Student: The target is a peptidase C39 domain-containing protein from Vibrio: MNRVVQRKYAQGDCGVACIAMVTGFTYERVEEAFYQHNLVVDGQYYTFHKDLIKVLDTLGFAAERKRFCSWSNVRTPSIVKVNVRPGNYWHWVVKASDRVIFDPNPSAPSVINHYRGRKGAGQYLLISPKP

The starting minibinder is: MSARAKRLLELIEHAREEAELSDDEQRVLSKMEAALRAGAEASPIDKRAFHQVIRKHAWGSGAPPLLQ

A model of the two together, with the target as the first chain:
Amino acid sequence: MNRVVQRKYAQGDCGVACIAMVTGFTYERVEEAFYQHNLVVDGQYYTFHKDLIKVLDTLGFAAERKRFCSWSNVRTPSIVKVNVRPGNYWHWVVKASDRVIFDPNPSAPSVINHYRGRKGAGQYLLISPKP
Amino acid sequence: MSARAKRLLELIEHAREEAELSDDEQRVLSKMEAALRAGAEASPIDKRAFHQVIRKHAWGSGAPPLLQ
């Protein structure tokens, strides 16, 4: 799995980048799927769990909702909703493997080998190819 | 109804279903919903407030990496 960086950070395209990482499709192909589903409005890529599931399904991937309890128990590969401490805002990141997180934010390190500073909340999505 | 209006109404529905909204946030969403259903243009202030609520609950806005 290779990290994919957000290209439209101010417009909130973290979901596009996360789906590209877990599927292996290009950023452009995933963005096309967002447009096909009319998910981009007023230049914004607002993305709830249902939106990610819909795009993944179109790309041939299943997404199973799982409760976030602790980082060590998050199954992989996954897209995880994290609460960023300043401002209490939500963001999408990928857990690729044990202790390996890819944050698509262009200002984030290319690989994150720890769980500090990103608090998971609610549900995460466990990703697998559809049968 | 326009594709834009349909998506904005969908976002309101998703936020009400999947987020813990404050009373003030609910009022912001209801004001936008009323404008959309009436085919009316929301004020710039109301549009800005709406997008602040959705951005907060749908994805991280301007979220920096946490320092280690």

Where do they meet?

Tutor: The binder's first helix lies across target V41, Y46 and F48, flanked by salt bridges. Its third helix also touches target Y46, and the following loop reaches target W90. All structures and substitution effects here are inferred from computational predictions, not measured.

Student: What does R to L at binder position 55 do?

Tutor: Predicted binding is about the same, so the starting design stays. In the third helix, arginine only grazes target A10, Q44 and Y46. Leucine rests against Y46, but binder A63 loses its contacts, perhaps offsetting that gain.

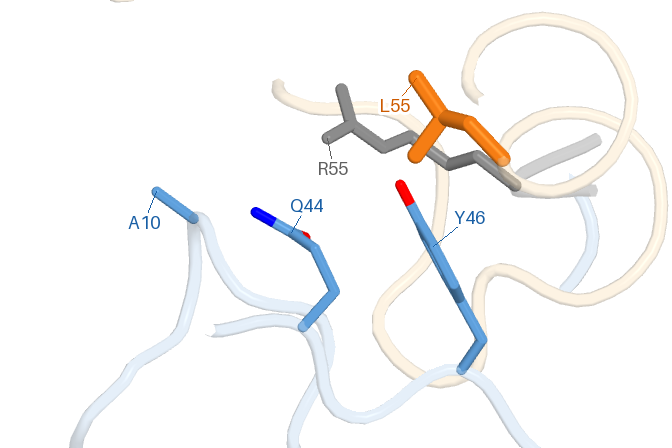
R to L at position 55 near target A10, Q44 and Y46, with the old side chain gray, the new orange and target residues blue. Only one of the repeated predictions is pictured each time, with dashes for its possible hydrogen bonds; the text counts only contacts that most of the models share.

Student: And A to P at position 63?

Tutor: This mutant is predicted to bind better and becomes the best design so far. The loop alanine's contacts with target Y9, V84 and N105 give way to proline against Y89. Binder W59 also moves toward target T47, F48 and K81, so proline's rigid ring may be redirecting the loop.

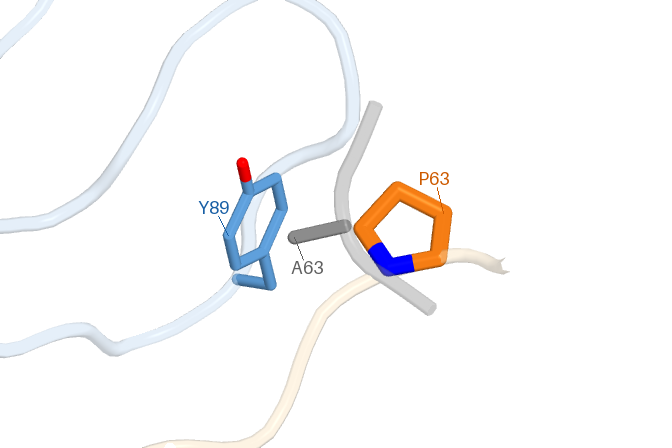
A to P at position 63 beside target Y89, with the old binder laid onto the new pose.

Student: What about A to S at position 15 with S to R at position 61?

Tutor: The pair is predicted to bind far worse. Loop arginine reaches target G12, but the polar serine in the first helix gives up alanine's contact with target F48, and binder R7 loses a hydrogen bond to target L39. Either substitution could be responsible.

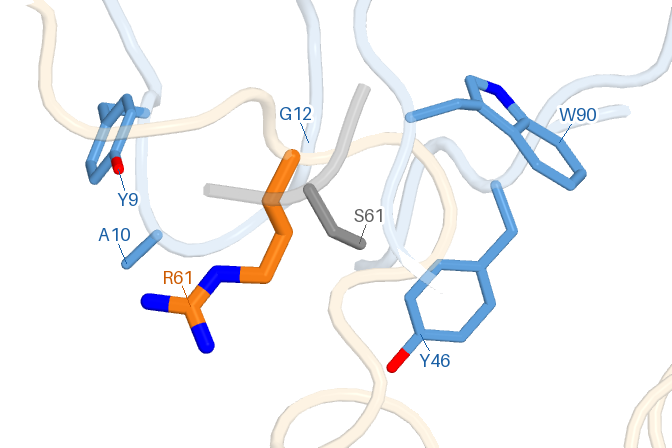
S to R at position 61 near target G12, Y46 and W90.

Student: I to Y at position 54?

Tutor: Predicted binding is far worse. Isoleucine in the third helix sits against target Y46. Tyrosine touches F48 too, but the pose shifts and binder R7 loses contacts with target N38 and L39. The ring is probably too bulky here.

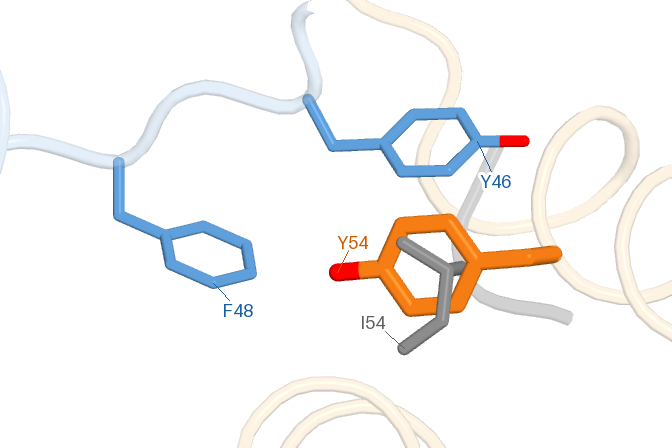
I to Y at position 54 beside target Y46 and F48.

Student: A to V at position 15, plus K to R at position 56?

Tutor: This one is predicted to bind worse. Valine keeps little of alanine's contact with target F48, while lysine and arginine both merely skim target W90. That points to the branched valine, though it isn't tested alone.

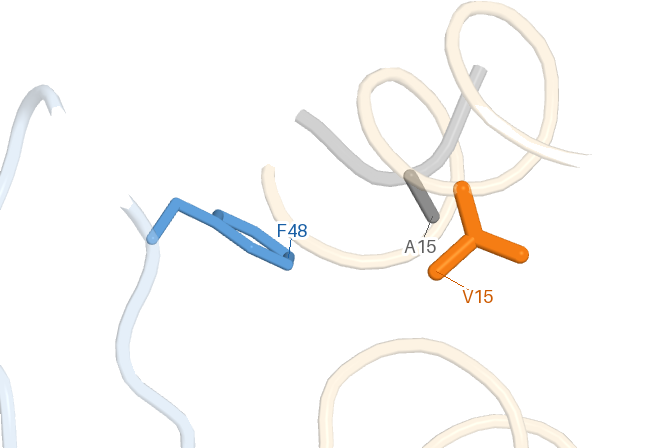
A to V at position 15 beside target F48.

Student: How about W to G at position 59 and S to G at position 61?

Tutor: The mutant is predicted to bind far better, and both glycines carry forward. Position 59 sheds its packing against target F48, K81, W90 and W92 but keeps a backbone hydrogen bond to T47; the serine had little contact to lose. Binder E18 and H57 now engage target K81, and binder G60 pairs with target W90's backbone. Together, the glycines may let the loop settle closer.

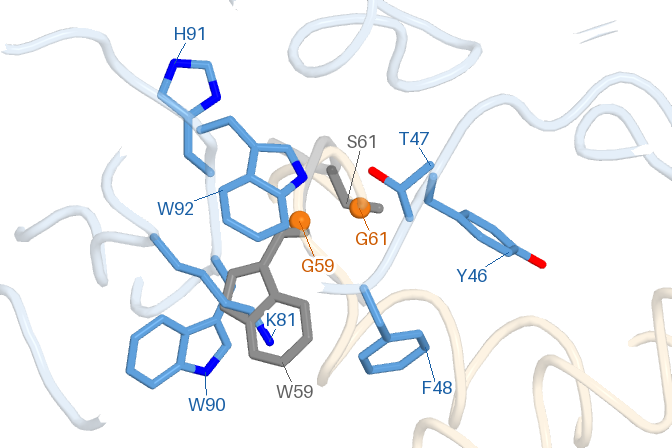
W to G at position 59 and S to G at position 61 near target T47, K81 and W90.

Student: A to L at position 3 with H to D at position 14?

Tutor: Expected binding hardly changes, and neither is kept. In the first helix, leucine adds packing against target N38, while aspartate replaces histidine's hydrogen bond to target D51 with a clash of like charges. The effects may cancel.

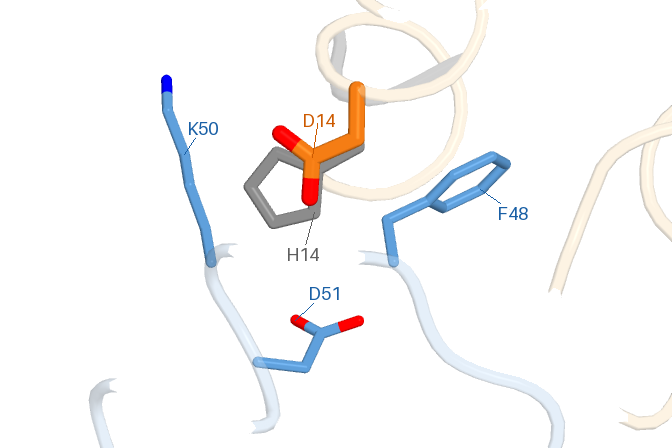
H to D at position 14 near target F48, K50 and D51.

Student: A to L at position 15 and A to I at position 58?

Tutor: They are predicted to bind far worse. Leucine loses alanine's contact with target F48; isoleucine, in the loop, adds T47 to Y46 and F48. Binder A3 and R7 lose contacts around target N38, suggesting that extra bulk displaces the first helix.

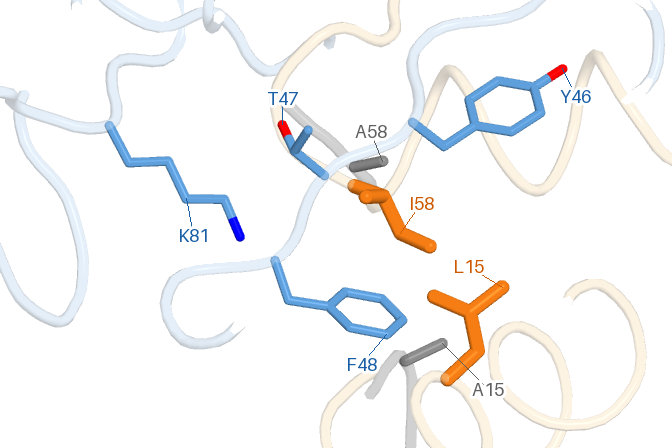
A to I at position 58 and A to L at position 15 near target Y46, T47 and F48.

Student: And L to M at position 11 with A to I at position 58?

Tutor: Again, predicted binding is far worse. Methionine retains leucine's contacts with target Y46 and F48, but isoleucine loses Y46, and the same first-helix contacts disappear. The shared isoleucine is a plausible, unproven cause.

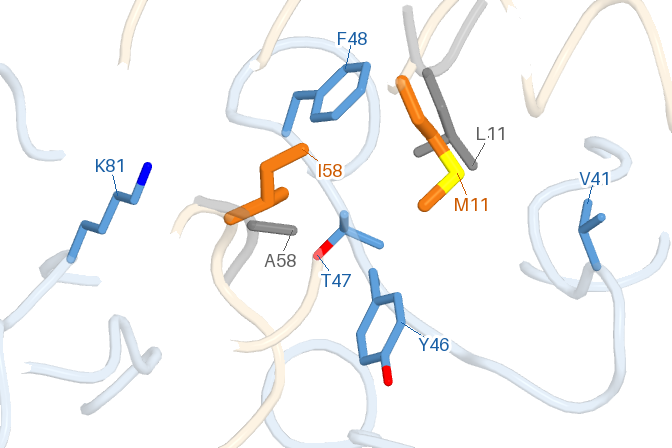
A to I at position 58 and L to M at position 11 near target Y46 and F48.

Student: What does G to H at position 60 do?

Tutor: It is predicted to bind about equally, so glycine stays. Histidine preserves the backbone bond to target W90 and adds packing against Y46, without evident benefit.

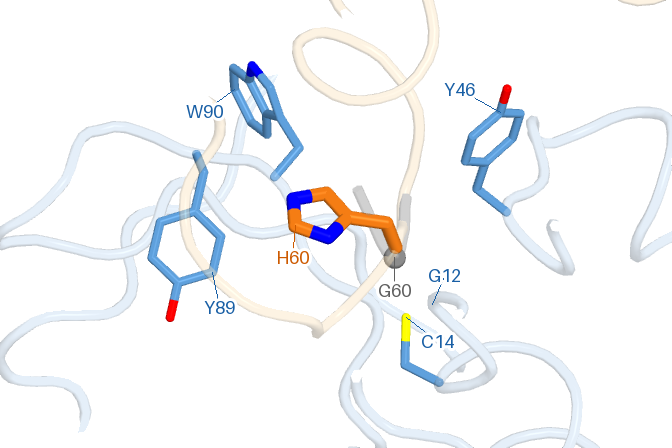
G to H at position 60 near target Y46 and W90.

Student: Now R to H at position 4, L to R at position 11, H to I at position 57 and P to I at position 63?

Tutor: That combination is predicted to bind far worse. Position 4 loses its salt bridge to target D42, position 63 leaves target Y89, and position 57 keeps its contacts. Binder R11 makes hydrogen bonds but puts charge against the target's aromatic patch, possibly competing with binder R7, which loses its bonds to the target backbone. No substitution can be singled out.

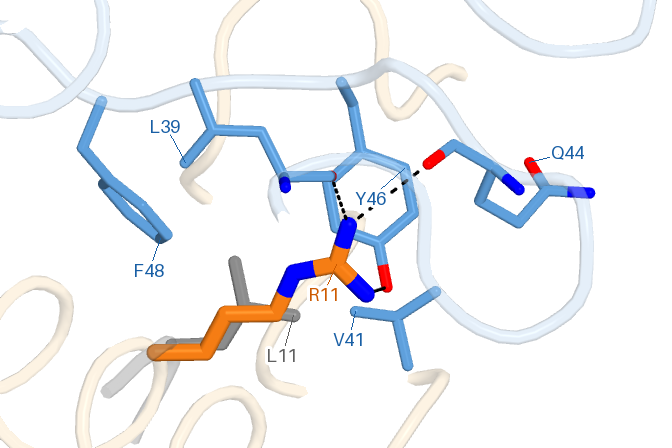
L to R at position 11 among target L39, V41, Q44, Y46 and F48.

Student: E to D at position 17?

Tutor: Modelled binding is about level, and glutamate stays. The shorter aspartate loses the salt bridge to target K50, which suggests that bridge contributes little.

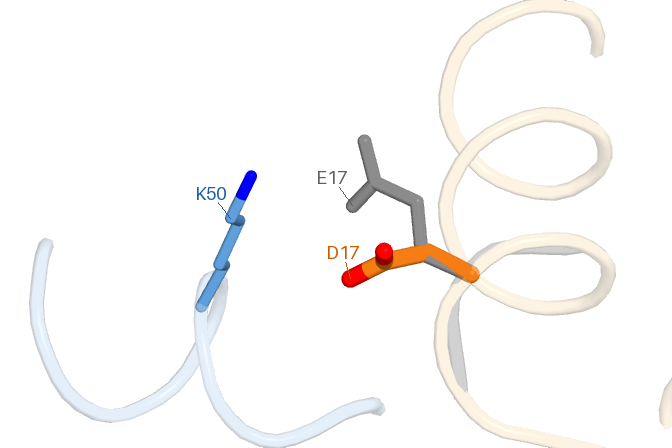
E to D at position 17 beside target K50.

Student: A to Q at position 3 with P to W at position 63?

Tutor: This mutant is predicted to bind much the same and is set aside. Glutamine adds packing against target N38, and tryptophan trades target Y89 for Y9 and A10. Both positions seem to have room.

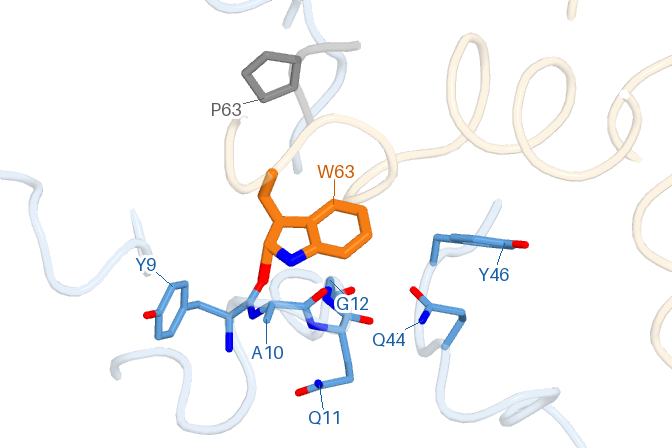
P to W at position 63 near target Y9 and A10, with the old binder laid onto the new pose.

Student: K to L at position 56 and G to A at position 59?

Tutor: No real change in binding is predicted, so neither carries forward. Leucine's backbone bonds to target W90, while alanine keeps the T47 bond and touches target K81, H91 and W92. A methyl group apparently fits.

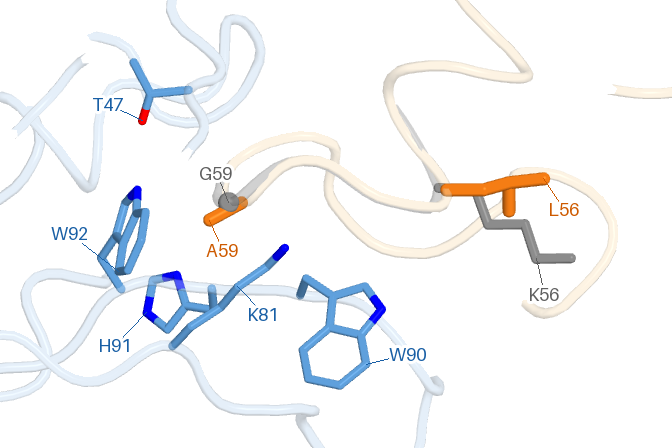
G to A at position 59 and K to L at position 56 near target T47, K81 and W90.

Student: What about H to F at position 14, R to Y at position 55, K to E at position 56 and G to H at position 60?

Tutor: Together they are predicted to bind better, giving a new best design so far. Phenylalanine lies against target F48, K50 and D51, without histidine's hydrogen bond. Tyrosine makes only glancing contact, and glutamate's backbone bonds to target W90. Binder H60 adds hydrogen bonds to target Q11 and Q44. It made no difference alone, so any benefit from it probably depends on its companions.

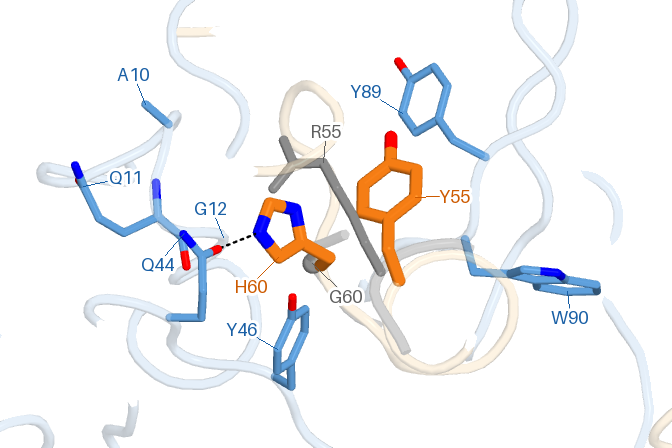
G to H at position 60 and R to Y at position 55 near target Q11, Q44, Y46 and W90.

Student: E to M at position 56 with G to Y at position 59?

Tutor: Binding is predicted to be far worse. Methionine moves to target G87 and N88, tyrosine loses the backbone bond to target T47, and binder H57 lets go of target F48 and K81. A large ring at 59 may unseat the loop, though methionine could contribute.

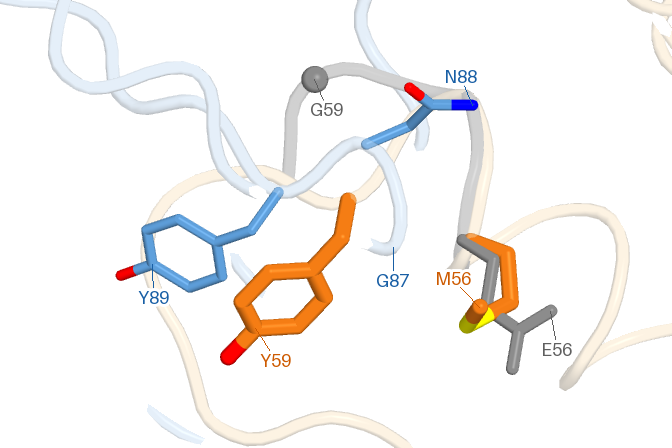
G to Y at position 59 and E to M at position 56 near target G87, N88 and Y89, with the old binder laid onto the new pose.

Student: Which design is best overall?

Tutor: The one carrying F14, Y55, E56, G59, H60, G61 and P63, predicted to bind far better than the start: MSARAKRLLELIEFAREEAELSDDEQRVLSKMEAALRAGAEASPIDKRAFHQVIYEHAGHGGPPPLLQ

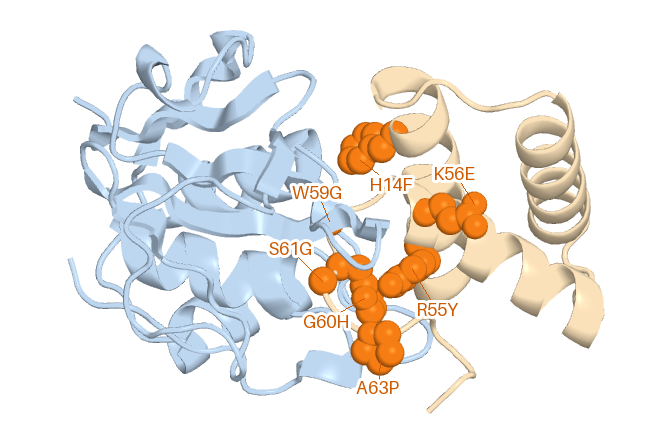
The final complex, with the target pale blue, the binder pale orange and side chains that differ from the start as orange spheres.

Student: So what does this target want from a binder?

Tutor: The predictions favor covering target Y46 and F48 with snug hydrophobic side chains: binder L11, F14 and I54, with alanines at 15 and 58. Alongside, binder R4 and R7 pair with target D42 and D51. They also favor a loop whose backbone bonds to target T47 and W90, with a small residue at 59, glycine at 61 and proline at 63. Avoid tyrosine at 54 and, judging from combined substitutions, charge at 11, replacing either alanine, or large rings at 59.